Biochemist: The target is a TetR family transcriptional regulator from Actinomycetes, or possibly one domain of it: MGRPKQFDPALAVGQAMDLFWRRGYAGTTPQDLAGELGIGKGSLYHAFGGKRQLFDLAVERYLDQHVEATIATLERPGPARERLRTALRRLVEADADHRGCLMINSAVEFGLPDDAVVRQVRRMFARIEGAFEALLASGQRAGEIRPDLDAGATAGLLLNTVAGLRVLARVESSPDRLLRVVDATVDLL

The starting minibinder is: MTEEEKEYLRDLDQMIEVNEREIAEAESEEGRAKLLEKLVDLQQIRADFLADPAQVLAAIKAKLQ

Predicted starting complex, target first:
Amino acid sequence: MGRPKQFDPALAVGQAMDLFWRRGYAGTTPQDLAGELGIGKGSLYHAFGGKRQLFDLAVERYLDQHVEATIATLERPGPARERLRTALRRLVEADADHRGCLMINSAVEFGLPDDAVVRQVRRMFARIEGAFEALLASGQRAGEIRPDLDAGATAGLLLNTVAGLRVLARVESSPDRLLRVVDATVDLL
Amino acid sequence: MTEEEKEYLRDLDQMIEVNEREIAEAESEEGRAKLLEKLVDLQQIRADFLADPAQVLAAIKAKLQ
């Protein structure tokens, strides 16, 4: 029996991403997805193969839209410290709704080293850490960043700081403390 | 079955259970008939999955690349 697609799959993936972001993977039922997306129960399975497969698509969408935007900010021309401050400040401002980072939240929720989600999180971490390292190295060459820092190790520290900011954003009532962490982080470089 | 296959089945069974509850609560014959059609569709998806869980998941993943 044919199963007509009467919805925009790209829009549906985005709606699923937002729902998973708010509720987590375990906190989102297939019924919640069908209802939120406004699609039939069978359409969820025929189009996407169910909750897990739709979640995997949502994670890829998050990478493409949110992680790459952060990397683009870090890679723009301009003073290294200001690029970094802008990127980190934008993350804090984006977290005003207390959602945090879908990828980091999912890593905590799934926690298994060989899970597809965890592999995607590692890929995200490597991309962001690489962007931090390049920013630090170029900043050092330009005299903008302390020359005595190990760019690789410091990039790892910045990644950990991002993860901390994104987790704390879920429970902070105001961005002010997190913005002060951003400024302190940049000022130490 | 793998943990992924078990999860697929559990989620599908939850959808079926909700659909059955909606049928029991339906207020019109037209609404009930539509819900019954959806239930048959879900039951067929379930039957197809149980016949070869690994193949079903592989086909879905290939389609969604």

Structural biologist: Every structure and outcome here is computed by a model, so each is plausible but untested by experiment.

Biochemist: What does I45→F do? The binder's I45, in helix 2, rests against the target's Y45 and H46.

Structural biologist: Predicted binding is much weaker, and the model cannot place the mutant reliably. A rigid aromatic ring may be too bulky for the space isoleucine fills.

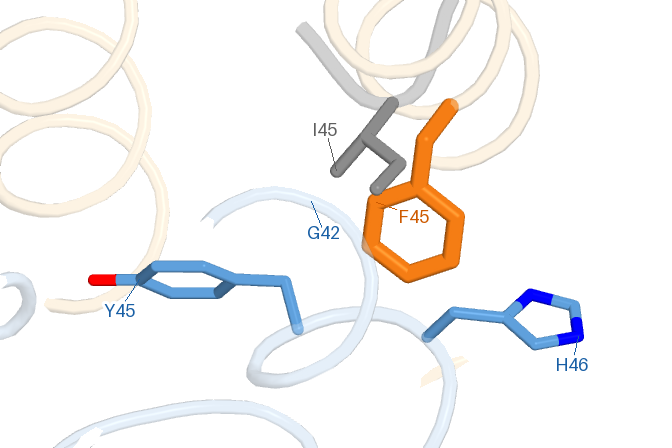
I45→F near target G42, Y45 and H46, with the old side chain gray, the new one orange and target residues blue. Only one of the repeated predictions is pictured each time, with dashes for its possible hydrogen bonds; the text counts only contacts that most of the models share.

Biochemist: Also in helix 2, D41 touches and hydrogen-bonds to the target's H46. What about D41→S?

Structural biologist: That greatly weakens predicted binding and leaves the docking uncertain. Serine may lack the reach or charge that suits this spot.

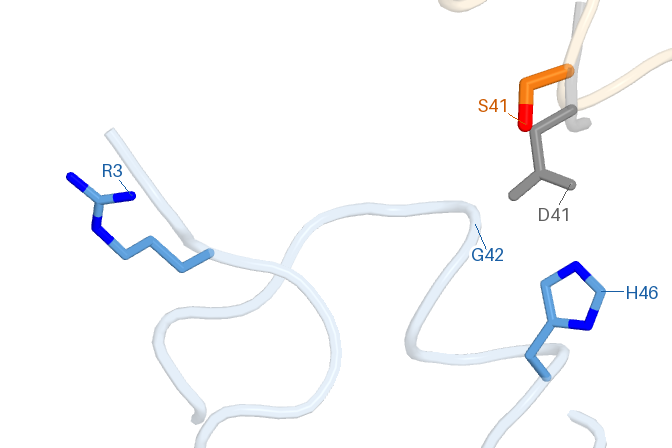
D41→S beside target R3, G42 and H46.

Biochemist: E22, in helix 1, forms a salt bridge with the target's K41. How does E22→T fare?

Structural biologist: It is predicted to bind far more weakly, with no dependable arrangement. Threonine removes the charge and favors helices less than glutamate, and either could contribute.

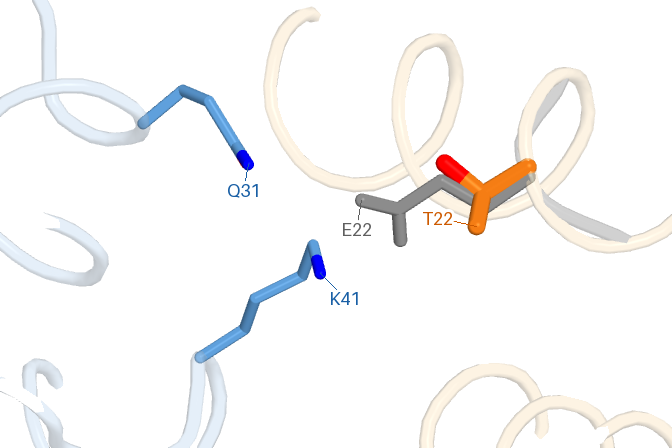
E22→T laid onto the parent's pose, with target Q31 and K41.

Biochemist: And L57→N? The binder's L57, in helix 3, only grazes the target's Q53.

Structural biologist: Predicted binding falls sharply, and the binder's position becomes unclear. So faint a contact doesn't explain that, though the leucine may support the binder's own fold.

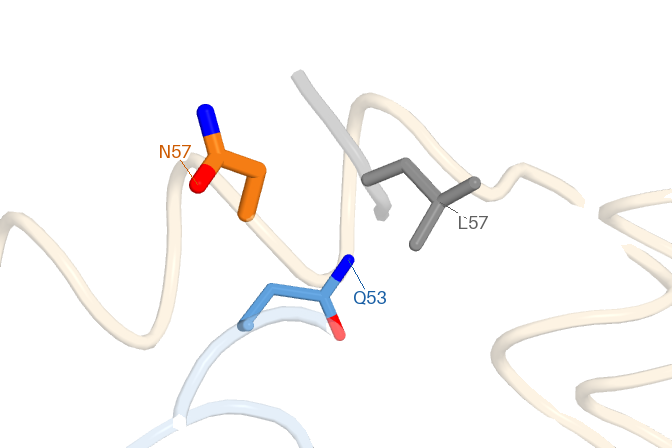
L57→N laid onto the parent's pose, with target Q53.

Biochemist: V18, in helix 1, lies against the target's Q31. What happens with V18→Y?

Structural biologist: Predicted binding is stronger, so this becomes the parent sequence. Tyrosine keeps Q31 and reaches the target's K41, probably covering surface that valine cannot. Elsewhere, the binder's E7 and Y8 gain contact with target R52 and G49, and D11 replaces L12 in a backbone hydrogen bond to target Y45. The binder's D41 loses its bond to target H46, and I60 its contact with target Q53.

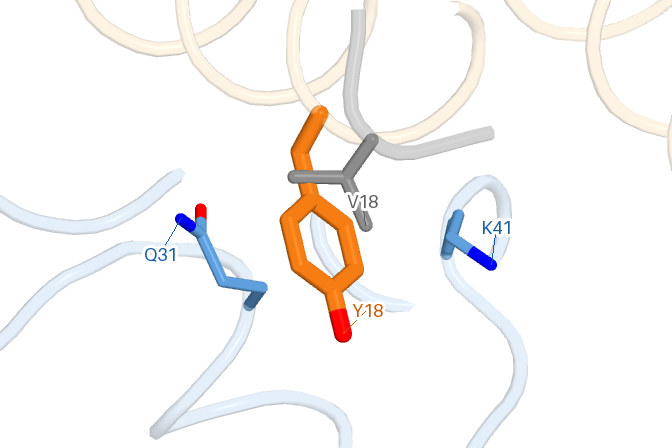
V18→Y with target Q31 and K41.

Biochemist: In this parent, the binder's D41 touches the target's M1. What does D41→Y give?

Structural biologist: Much weaker predicted binding, without a trustworthy placement. Both serine and tyrosine remove the negative charge, which may matter here. The H46 bond alone cannot be the explanation, since this parent already lacks it.

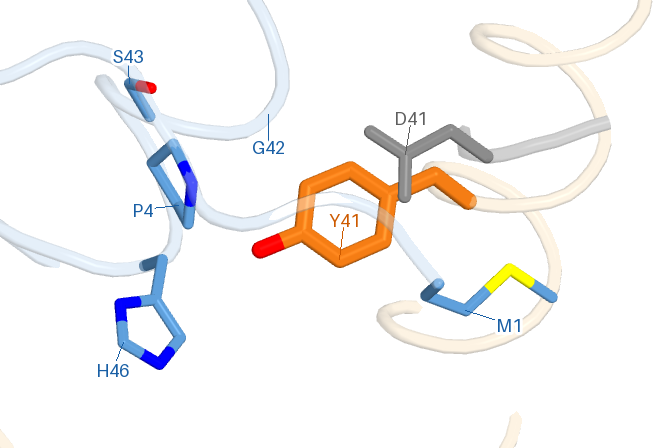
D41→Y among target M1, P4, G42, S43 and H46.

Biochemist: L64, in helix 3, sits against the target's F48 and L57. What about L64→Y?

Structural biologist: This mutant is predicted to bind more strongly, and the edit joins the parent sequence. Tyrosine retains both contacts, leans on the target's A47 and hydrogen-bonds to its backbone. It probably suits a greasy patch with a polar edge.

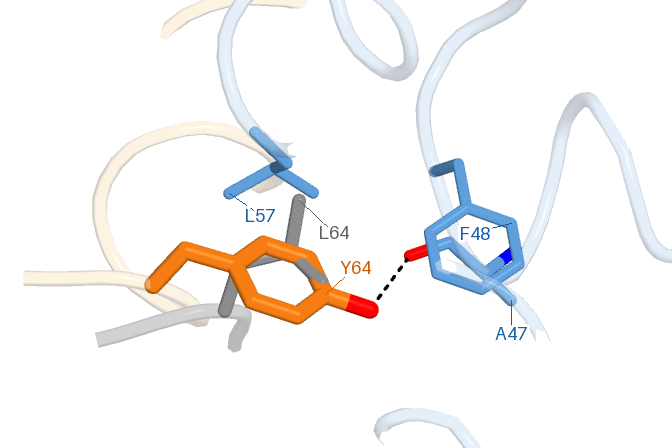
L64→Y with target A47, F48 and L57.

Biochemist: Q14, in helix 1, contacts the target's P30. What is the effect of Q14→E?

Structural biologist: Predicted binding is essentially unchanged, and the parent stays. Glutamate touches P30 too, presumably because it is shaped like glutamine.

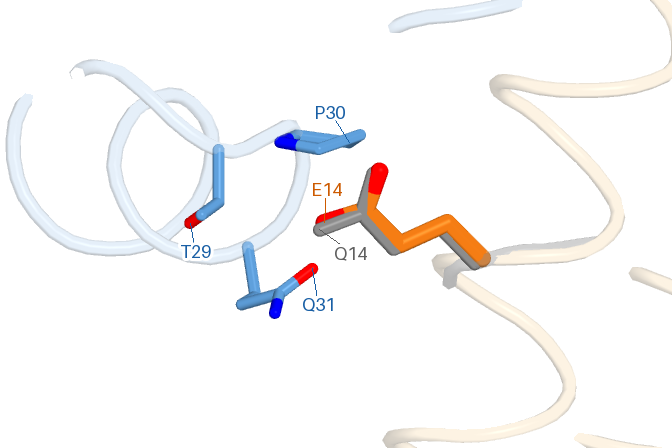
Q14→E beside target T29, P30 and Q31.

Biochemist: I60, in helix 3, now nestles against the target's F48, G49 and Q53. And I60→G?

Structural biologist: Predicted binding becomes far weaker. Glycine only brushes Q53, and the binder's E4, E7 and Y8 lose their links to target Q53, R52 and G49, respectively. Hydrogen bonds return from the binder's L12 and D41 to target Y45 and H46, but do not compensate. Removing the side chain probably leaves a gap and loosens the helix.

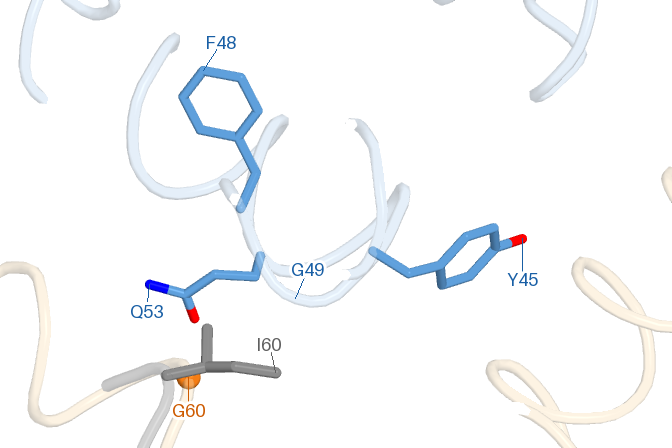
I60→G with target Y45, F48, G49 and Q53.

Biochemist: E7, in helix 1, touches the target's Y25 and R52, hydrogen-bonding to the first and forming a salt bridge with the second. What does E7→W do?

Structural biologist: It weakens predicted binding greatly, and no convincing complex emerges. Tryptophan cannot pair with arginine's charge, and its bulk may crowd the site.

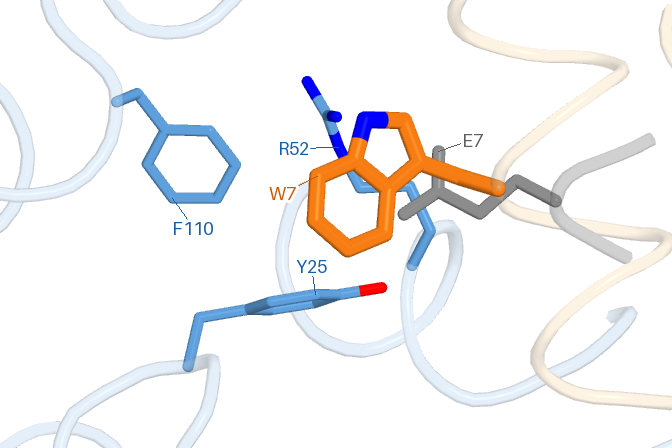
E7→W near target Y25, R52 and F110.

Biochemist: Back at the binder's Q14, against target P30, how about Q14→M?

Structural biologist: Predicted binding is far weaker, and the docking is unreliable. Since glutamate is tolerated, a polar tip may matter, but the P30 contact doesn't account for so large a change.

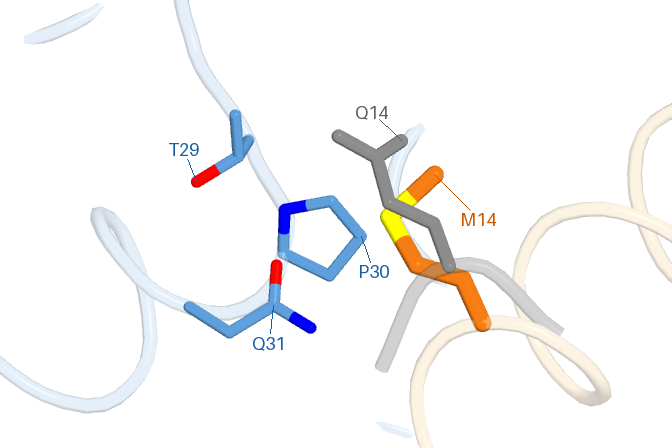
Q14→M beside target T29, P30 and Q31.

Biochemist: What about I60→H, where the binder's isoleucine meets target F48, G49 and Q53?

Structural biologist: Predicted binding drops steeply, with no settled placement. A flat, polar ring may fit poorly where an aliphatic side chain sits.

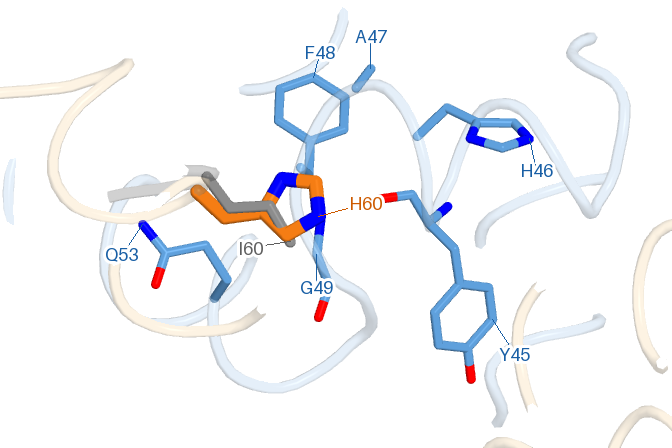
I60→H with target Y45, H46, A47, F48, G49 and Q53.

Biochemist: K38, in helix 2, lies close to the target's K41, which is also positive. What comes of K38→E?

Structural biologist: Stronger predicted binding, and the parent sequence takes up the edit. Glutamate lies along K41, forms a salt bridge with it and hydrogen-bonds to its backbone. The binder's D41 also regains its bond to target H46. Turning repulsion into attraction is the likely cause.

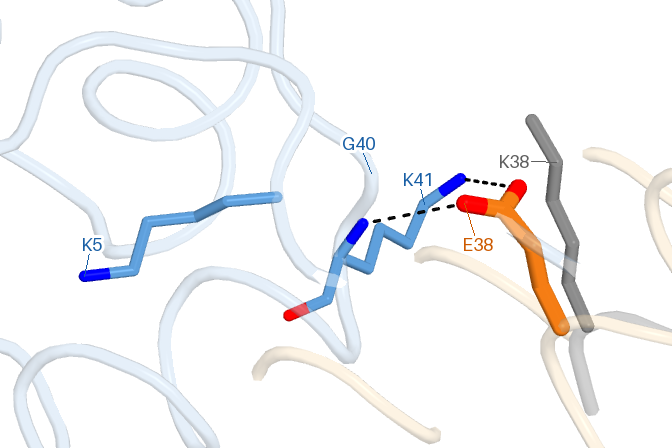
K38→E with target K5, G40 and K41.

Biochemist: The binder's E22 still has its salt bridge to target K41. What does E22→L do?

Structural biologist: Predicted binding holds about level, and the edit is not kept. Leucine hardly reaches K41, so that bridge seems dispensable now. The binder's E38 may cover for it, or leucine may suit the helix better than threonine. The two mutants have different parents, so these explanations can't be separated.

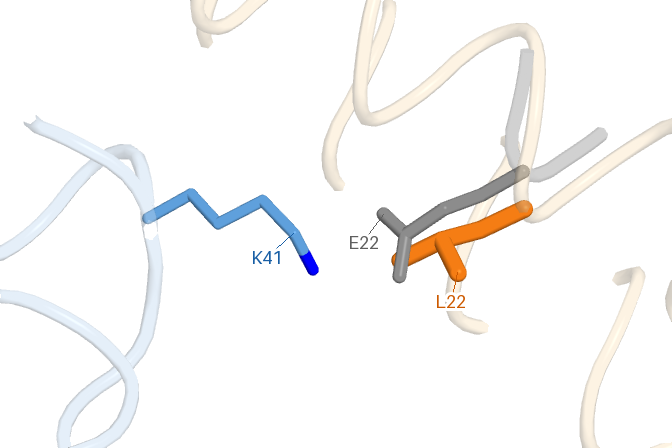
E22→L beside target K41.

Biochemist: In this parent, the binder's I60 touches target G49 and Q53. And I60→M?

Structural biologist: There is little change in predicted binding, so isoleucine stays. Methionine contacts target F48 and G49, and the binder's D41 settles against target H46. The binder's E7 and L57 lose packing against target R52 and Q53, and D11 loses a hydrogen bond to target K51's backbone. Unlike glycine or histidine, methionine probably supplies suitable nonpolar bulk.

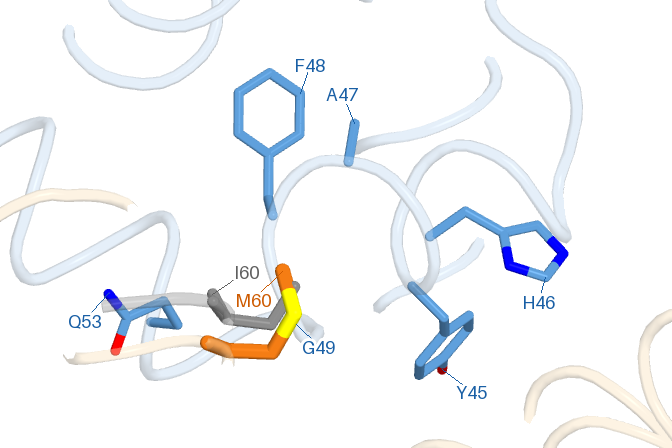
I60→M with target Y45, H46, A47, F48, G49 and Q53.

Biochemist: The binder's E7 still hydrogen-bonds to target Y25 and pairs with R52. What about E7→T?

Structural biologist: Predicted binding is weaker, so the parent stands. Threonine touches R52 but makes neither the salt bridge nor the Y25 bond, and the binder's D11 loses its bond to target K51's backbone. Together with tryptophan, this suggests the site prefers a long acidic side chain.

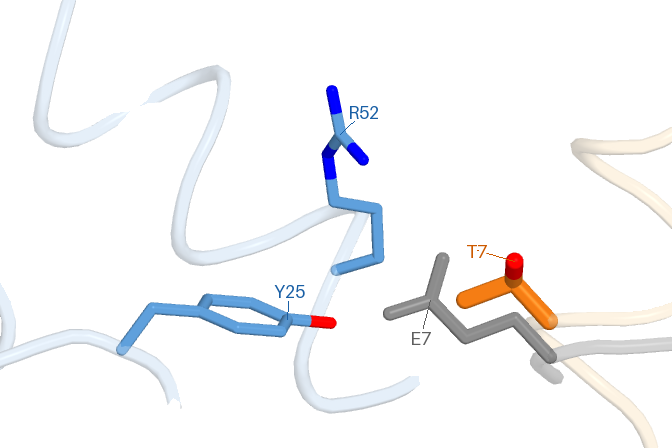
E7→T with target Y25 and R52.

Biochemist: Which design comes out best?

Structural biologist: The one carrying V18→Y, L64→Y and K38→E. Its predicted binding is much stronger than the starting design's, and the model is confident in its interface. The sequence is: MTEEEKEYLRDLDQMIEYNEREIAEAESEEGRAKLLEELVDLQQIRADFLADPAQVLAAIKAKYQ

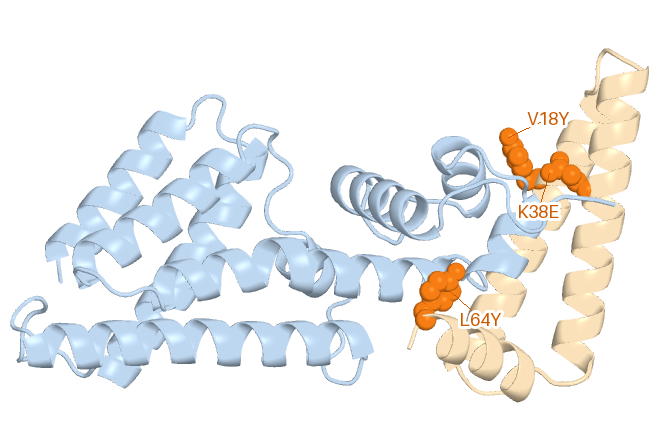
The whole final complex, with the target pale blue, the binder pale orange and side chains that differ from the start as orange spheres.

Biochemist: So what does this target want from a binder?

Structural biologist: The predictions favor nonpolar packing around the target's Y45, flanked by well-matched charges. The binder's Y8, L12, M15, L42 and I45 surround that tyrosine, and D11 hydrogen-bonds to it, though of these only position 45 is varied.

Acidic residues are favored at binder position 7, facing target Y25 and R52, at 38, facing target K41, and at 41, beside target H46. Tyrosine suits position 18, across target Q31 and K41, and position 64, against target A47, F48 and L57. Position 60 takes isoleucine or methionine, 14 takes glutamine or glutamate, and 22 accepts leucine, at least with E38 present.

The predictions disfavor a positive charge at binder position 38, aromatic bulk at 7, 41 or 45, and glycine or histidine at 60. They also argue against methionine at 14 and short polar replacements at 7, 22, 41 or 57, even where the original residue scarcely meets the target.